Client: The target is a helix-turn-helix protein from Betaproteobacteria: MKLTPYGLCVRKIRLELGLALKDMAASLSVSSAYLSSIELGEKALSYKIGDQALAFLAPKISVEQYDELQTALAQSMKAVPVSELQVDERNLVAAFARKMSDGKGVPEEVLKWLKSGEVDDSH

The starting design is an 89-residue minibinder: SALMDFAERVLNQFGRDMKAILDKYGLDPATNEQASNALGYLIGRMFRATKAILHDDSGLTDEEKERMLEAARRSNLKALENVARSIAQ

Predicted complex (target, then binder):
């Protein structure tokens, strides 16, 4: 078992900041064991955890460290069954990726989703 | 709105730039799983950043939001290029 690129990067950052794993885990509302297992590659790194880690660390680190962490997250992302993501987000990403190759602009469904940011779909 | 039109242009350029990076390193997301996974992650991040910027109501001007959109594009492209370089090695 081996630290993922994310695990290596984030552990170095926590050491430099003097932050404990438990403090970061608490801020992300997950257990220390779960967060450690992601860092060790024992559990899959999700989009949600990646976003939360960046958000937690961003105000505490330099631009260079932020870019390094974002790269490490992208390198550590495996074929995630995106069951954690809303089905529509996954479909939006796929639609964009298809049109990226064709140069045909931004899919209409992406534009609609962007406009609905504060939409209370759950009324 | 003018800000929404700007965001659309940023995303359009983001897509072209991502394709250019993958082409530069000879990576095809259809056949390279690492590239496919990184691409999906970074597109998703760009979408969420764009939506958060568009809907921010903390008093930022449209010009400030436009700069944030460009910064998000550049950060995600930098990450993709670093990943692509790593895969190609």
């Amino acid at each position: 078992m081996k630290l993922t690129p994310y695990g290596l990067c984030v552990r170095k950052i926590r050491l430099e900041l003097g932050l404990a794993l438990k403090d970061m885990a608490a801020s992300l509302s997950v257990s220390s064991a779960y967060l450690s297992s992601i860092e060790l590659g024992e559990k899959a790194l999700s989009y949600k955890i990646g976003d939360q880690a960046l958000a937690f660390l961003a105000p505490k680190i330099s631009v260079e460290q932020y870019d390094e962490l974002q790269t490490a997250l992208a390198q550590s992302m495996k074929a995630v069954p995106v069951s954690e993501l809303q089905v529509d987000e996954r479909n939006l990403v796929a639609a964009f990726a298809r049109k990226m190759s064709d140069g045909k602009g931004v899919p209409e469904e992406v534009l609609k989703w962007l406009k609905s940011g504060e939409v209370d779909d759950s009324h | 709105s003018a800000l929404m039109d700007f965001a659309e242009r940023v995303l359009n350029q983001f897509g072209r730039d991502m394709k250019a990076i993958l082409d530069k390193y000879g990576l095809d997301p259809a056949t390279n799983e690492q590239a496919s996974n990184a691409l999906g992650y970074l597109i998703g991040r760009m979408f969420r950043a764009t939506k958060a910027i568009l809907h921010d109501d903390s008093g930022l001007t449209d010009e400030e939001k436009e700069r944030m959109l460009e910064a998000a594009r550049r950060s995600n492209l930098k990450a993709l290029e670093n990943v692509a370089r790593s895969i190609a090695q």

What is the site like?

Consultant: It is mostly helical. Binder helices 1 and 2 cover a hydrophobic patch including the target's Phe96, Met100, Trp113 and Leu114. Helices 2 and 3 meet a more polar face around its Tyr47, Asp51, Gln70 and Ala74. All structures and binding effects here are predictions, not experimental measurements.

Client: What does Met4Arg + Phe47Arg do to the binder?

Consultant: Computed binding goes down sharply, and no reliable pose emerges. Met4 originally lies against the target's Leu111 and Leu114, and Phe47 among its Leu92, Val93, Phe96, Val110 and Trp113. Burying charge in such greasy surroundings is probably costly, though either substitution could be responsible.

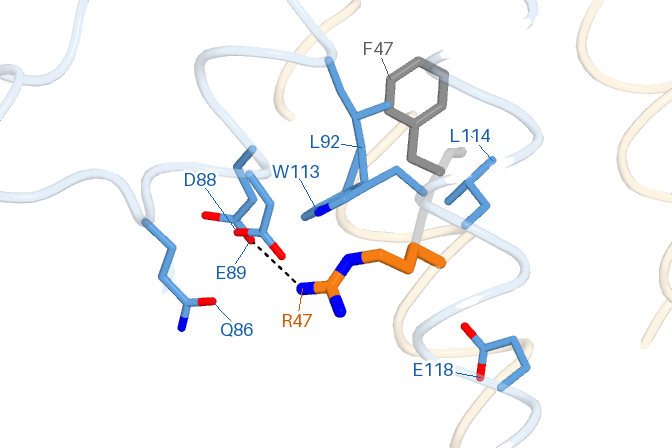
Phe47Arg, with the old side chain gray, the new one orange and target residues, including Leu92 and Trp113, blue. In every panel, a dashed line is a polar contact in that particular model; the text goes by what most predictions agree on, which may be fewer bonds.

Client: How about Gly15Tyr + Ile43Leu?

Consultant: The modelled interaction gets weaker. Tyr15 reaches the target's Phe96 and Lys104, but Leu43 loses isoleucine's hold on target Val93, Phe96 and Ala97. Binder Phe14 also leaves Phe96. The added ring may crowd the patch, or leucine's different branching may fit poorly.

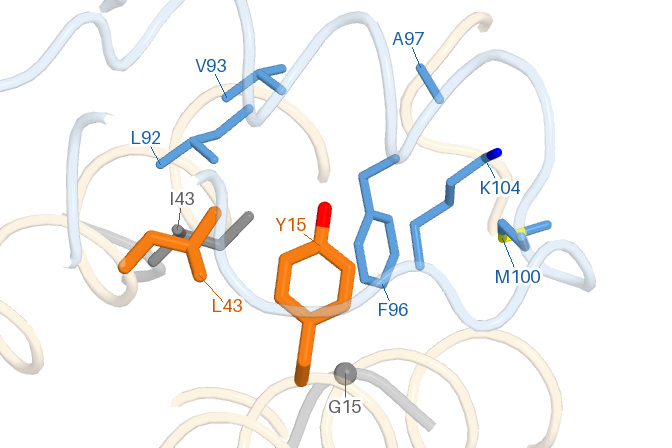
Gly15Tyr + Ile43Leu near target Val93, Phe96, Ala97 and Lys104.

Client: And Glu8Ile + Val83Gln?

Consultant: Computed binding goes down. Glu8 rests against the target's Val106 and Leu111, and Val83 against its Ala74 and Gln75. The variant has no dependable pose, so its contacts cannot tell us why.

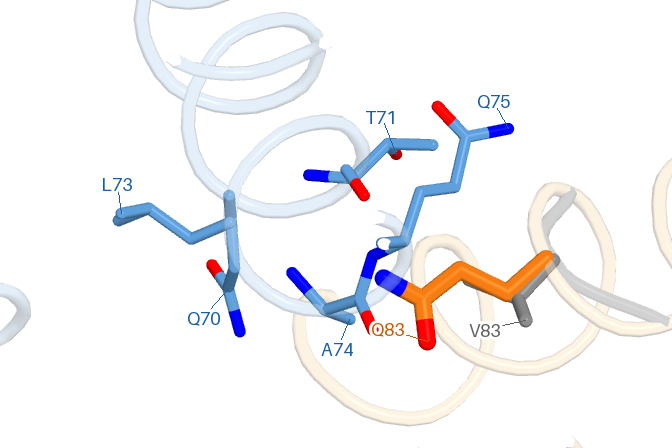
Val83Gln laid onto the earlier pose, near target Ala74 and Gln75.

Client: What happens with Leu60Ala + Asn76Arg?

Consultant: The modelled interaction gets stronger, making this the current lead. Position 60, in a loop, has no stable target contact either way. Arg76 only grazes the target's Gln70, which Asn76 hydrogen-bonded, while binder Arg45 and the Ser75 backbone gain hydrogen bonds to it. That rearrangement may help, but neither substitution can be credited alone.

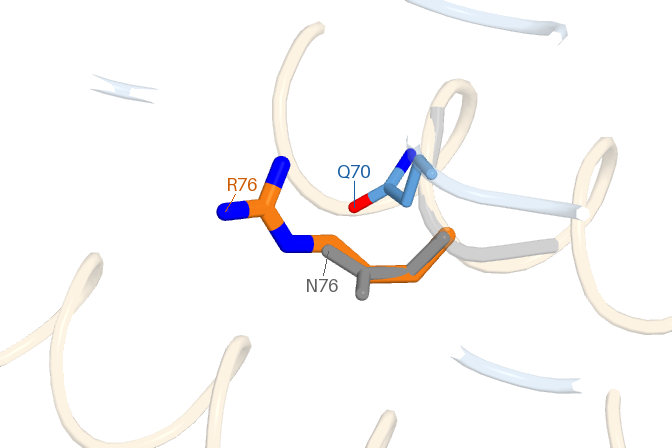
Asn76Arg beside target Gln70.

Client: What about Ser86Phe?

Consultant: Computed binding holds about level, so the current lead stays. Serine's hydrogen bond to the target's Gln75 gives way to a glancing touch from the ring. Elsewhere, binder Lys51 gains contacts with target Leu114, Glu118 and Val119. Either these compensate or the bond matters little.

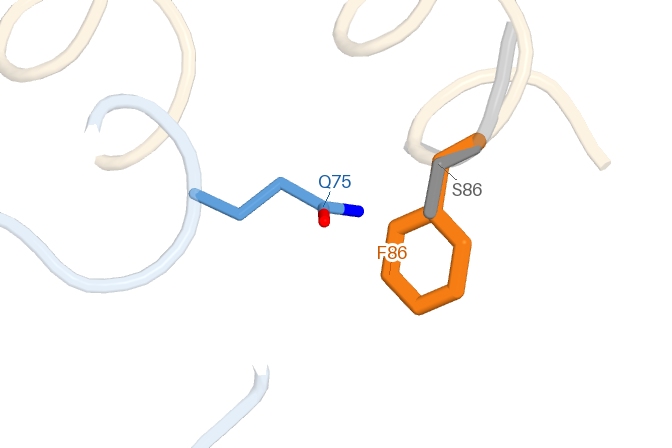
Ser86Phe beside target Gln75.

Client: How does Ala38Ser fare?

Consultant: Computed binding goes up, and the substitution is carried forward. Like alanine, serine fits against the target's Ala74, but it also hydrogen-bonds to that residue's backbone. A hydroxyl plausibly suits this spot by adding a bond with little bulk. Binder Lys51 also gains contact with target Leu114 and Val119.

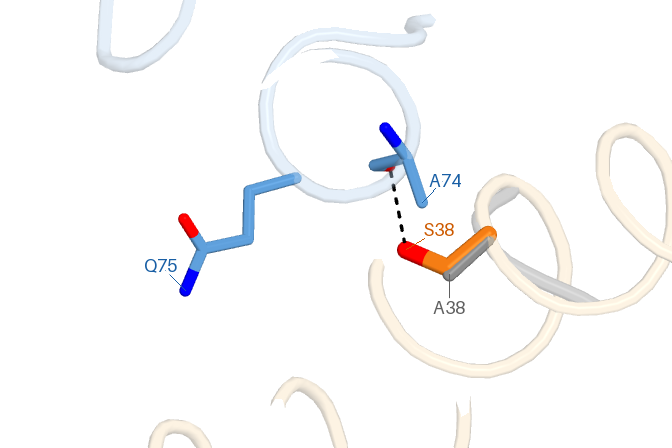
Ala38Ser beside target Ala74 and Gln75.

Client: What comes of Tyr41Glu + Arg48Gln?

Consultant: The modelled interaction gets much weaker, and the pose shifts. Tyr41 nestles among the target's Tyr47, Leu73, Ala74 and Met77, whereas Glu41 meets Val80 instead. Gln48 lacks arginine's salt bridges to target Asp51 and Glu89. Losing both an aromatic anchor and charge pairing probably unseats helix 2.

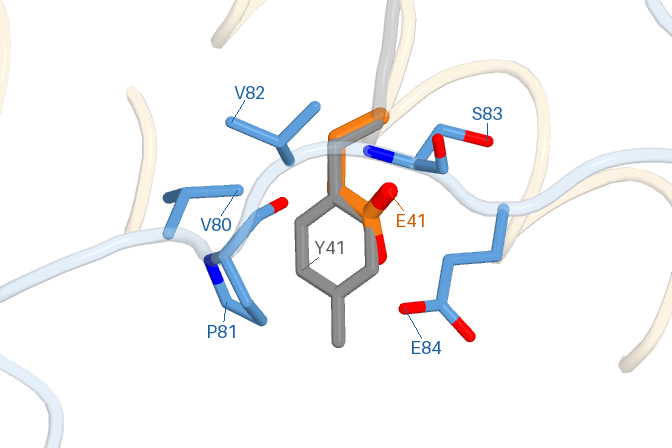
Tyr41Glu near target Val80 and Pro81, with the old binder laid onto the new pose.

Client: And Leu42Gln?

Consultant: Computed binding goes down. Leucine contacts the target's Gln70 and Ala74, while glutamine finds no lasting partner. Binder Ser38 also loses Ala74, and Tyr41 loses its backbone bond to target Tyr47. A nonpolar side chain here seems to keep its neighbors seated.

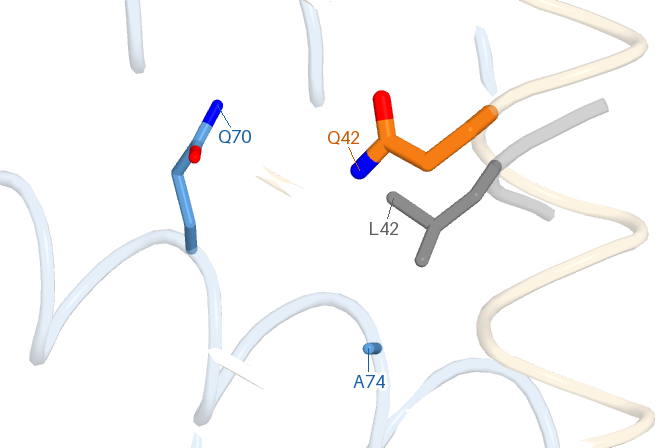
Leu42Gln near target Gln70 and Ala74.

Client: What does Glu8Met give?

Consultant: A weaker modelled interaction. Methionine touches the same target residues as glutamate, Val106 and Leu111, while binder Met4 loses target Leu114. The contacts explain little, but a greasier side chain is not automatically favored beside hydrophobic residues.

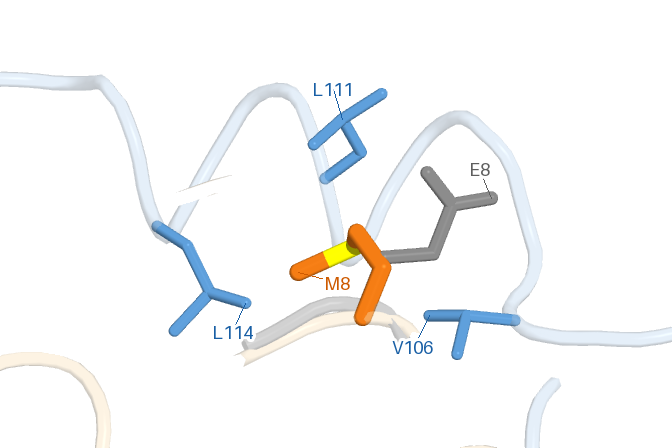
Glu8Met near target Val106, Leu111 and Leu114.

Client: How about Met18Leu + Val83Met?

Consultant: Computed binding goes down. Met18 spans the target's Phe96 and Met100, but the shorter leucine reaches only Met100. Met83 gives up valine's light touch around target Ala74, and binder Leu42 loses target Gln70. Reach may matter at 18, though the two effects cannot be separated.

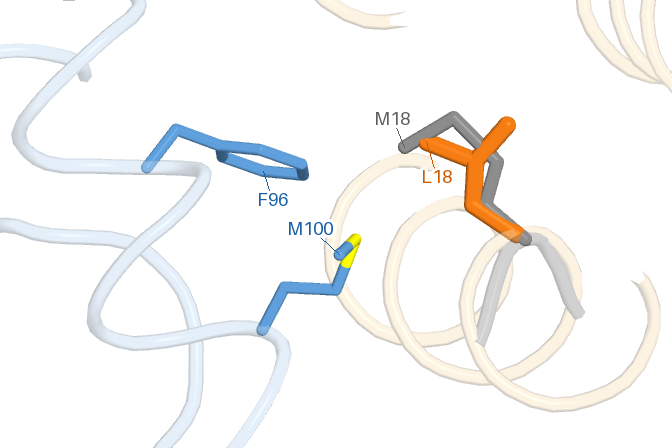
Met18Leu near target Phe96 and Met100, with the old binder laid onto the new pose.

Client: What happens with Leu11Ile + Asn82Glu?

Consultant: The modelled interaction gets weaker. Ile11 keeps the target's Val106 and adds Phe96, but binder Phe14 loses that ring. Glu82 stays against target Thr71 without asparagine's hydrogen bond, perhaps because a carboxylate cannot donate one. Either loss could contribute.

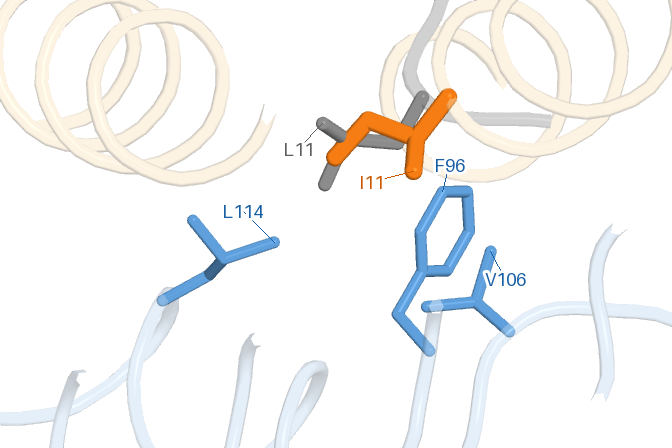
Leu11Ile near target Phe96, Val106 and Leu114.

Client: And Leu11Met + Ser75Phe?

Consultant: Computed binding goes down steeply. Met11 trades the target's Val106 for Phe96. Phe75 lies against target Val63 and Asp67, abandoning serine's hydrogen bonding to Gln70. Binder Arg45 loses its Gln70 bond too, although Arg76 gains one. A bulky ring may disturb this polar face, but position 11 could share the blame.

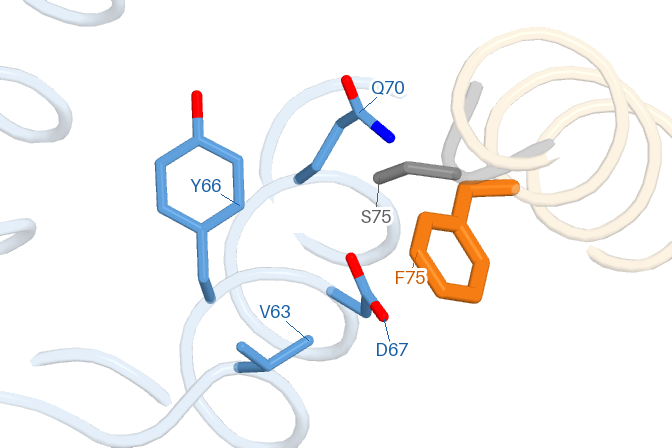
Ser75Phe near target Val63, Asp67 and Gln70.

Client: What about Arg45Ser + Phe47Leu?

Consultant: The modelled interaction gets stronger, and this becomes the current lead. Ser45 gives up arginine's salt bridge to the target's Asp51 and hydrogen bonds to its Tyr66 and Gln70. Leu47 keeps phenylalanine's hydrophobic partners except Val93. Meanwhile, binder Leu11 gains target Phe96, binder Leu54 gains target Leu114, and binder Tyr41 bonds to Gln70. Smaller side chains may let the helices settle better, though neither is tested alone.

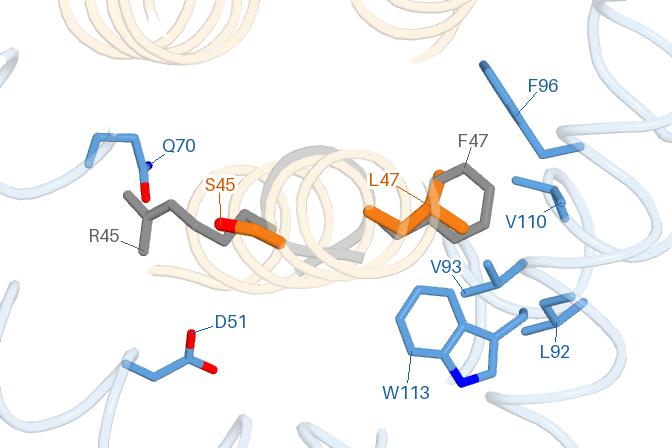
Arg45Ser + Phe47Leu near target Asp51, Gln70, Leu92, Phe96 and Trp113.

Client: How does Leu11Asn + Leu42Pro fare?

Consultant: Computed binding goes down a long way. Polar Asn11 only brushes the target's Phe96 and Val106, where leucine sat closely. Pro42 loses target Gln70 and Ala74, and binder Ser38 loses Ala74 as well. Proline lacks the backbone NH a helix needs, so distortion may compound the lost hydrophobic contact.

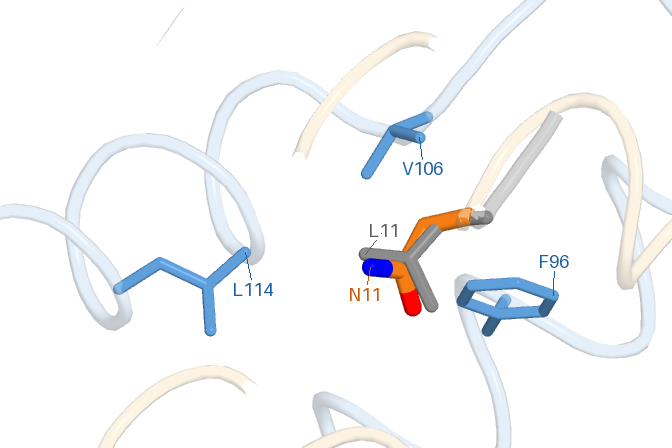
Leu11Asn near target Phe96, Val106 and Leu114.

Client: What does Tyr41Trp do?

Consultant: Computed binding goes up, giving a new current lead. Tryptophan keeps tyrosine's contacts, including hydrogen bonds to the target's Tyr47 and Gln70, and extends to its Gly50, Asp51 and Leu54. Binder Leu42 loses Gln70, but the larger ring appears to fill this pocket better, perhaps using room that Arg45 vacated.

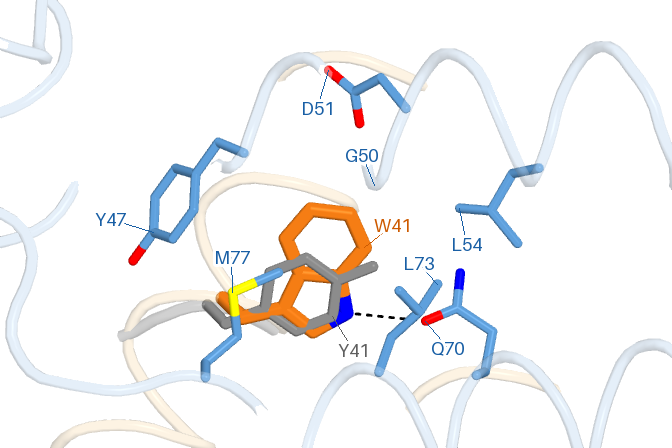
Tyr41Trp among target Tyr47, Gly50, Asp51, Leu54, Gln70, Leu73 and Met77.

Client: And Lys51Arg + Leu54Met?

Consultant: The modelled interaction is essentially unchanged, and the pair is not kept. Arg51 retains lysine's grip on the target's Trp113, adding contact with Leu114 and hydrogen bonding to Ser116. Met54 loses leucine's contact with Leu114, so gain and loss may cancel.

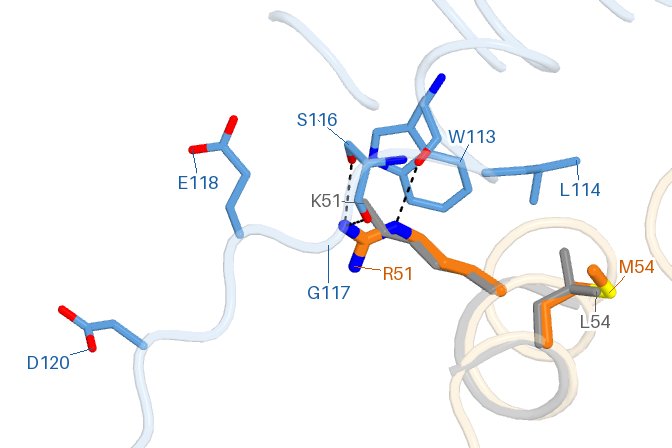
Lys51Arg + Leu54Met near target Trp113, Leu114 and Ser116.

Client: What comes of Asn12Met + Lys51Gly?

Consultant: Computed binding goes down. Met12 settles against the target's Gly105, which asparagine only skimmed. Gly51 has no side chain to lie along target Trp113 or bond to its backbone, and glycine tends to loosen helices. That is the likelier cause, though it is not isolated.

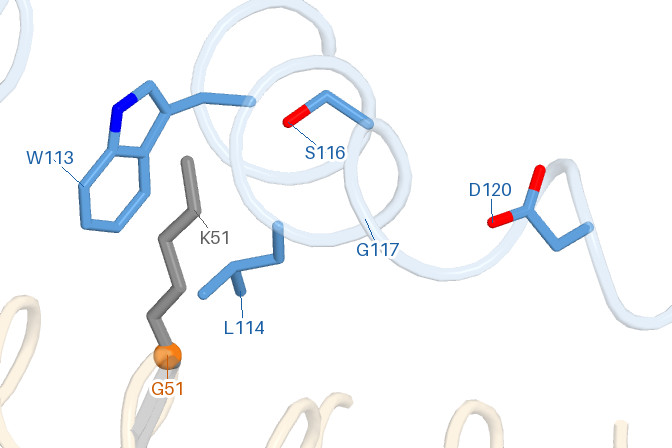
Lys51Gly near target Trp113 and Leu114.

Client: How about Ala79Leu?

Consultant: The modelled interaction gets far weaker. Alanine tucks against the target's Gln70 and Thr71, whereas leucine meets Ala74 in a shifted pose. Binder Ser38 loses its Ala74 bond, and distant Lys19 loses target Met100. The gap is probably too tight for leucine.

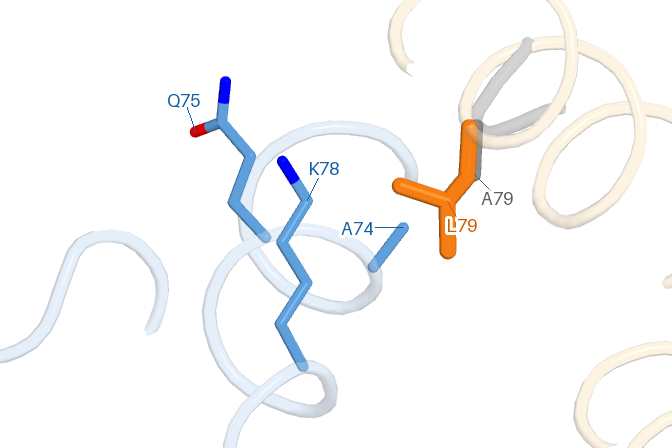
Ala79Leu near target Ala74, Gln75 and Lys78, with the old binder laid onto the new pose.

Client: Which design comes out best?

Consultant: The one carrying Ala38Ser + Tyr41Trp + Arg45Ser + Phe47Leu + Leu60Ala + Asn76Arg. Its computed binding is far above the starting design's, and its interface is predicted with confidence.

Its sequence is: SALMDFAERVLNQFGRDMKAILDKYGLDPATNEQASNSLGWLIGSMLRATKAILHDDSGATDEEKERMLEAARRSRLKALENVARSIAQ

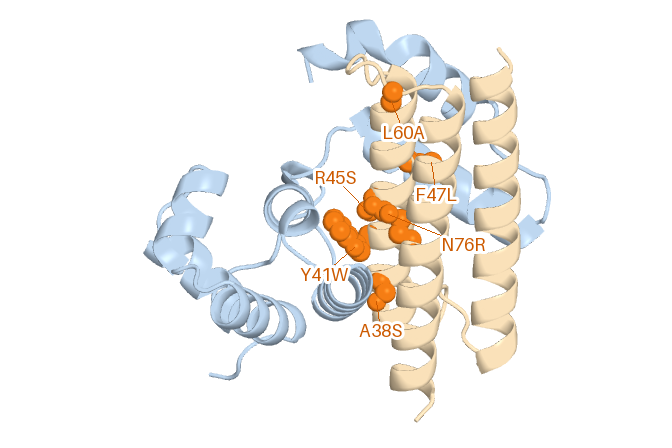
The final complex, with the target pale blue, the binder pale orange and side chains that differ from the start as orange spheres.

Client: So what does this target want from a binder?

Consultant: On the face around the target's Tyr47 and Ala74, the predictions favor a large aromatic at binder position 41, tryptophan over tyrosine. They also favor serine at 38 to bond with the Ala74 backbone, nonpolar leucine at 42 and small alanine at 79. These have the clearest support, from single substitutions.

Paired substitutions suggest the rest. The patch around the target's Phe96 and Trp113 suits hydrophobic binder side chains: Met4, Leu11, Met18, Ile43 and Leu47. Binder Arg48 supplies a positive charge for target Asp51, and binder Asn82 a hydrogen bond to target Thr71. Position 51 suits lysine or arginine reaching the Trp113 backbone. The salt bridge from position 45 appears dispensable.

The predictions argue against glutamine or proline at 42, methionine or isoleucine replacing Glu8, and extra bulk at 79. Less certainly, they disfavor charge at 41 or 47 and a large ring at 75. Overall, they favor added size where a pocket has room, and small side chains where the helices meet closely.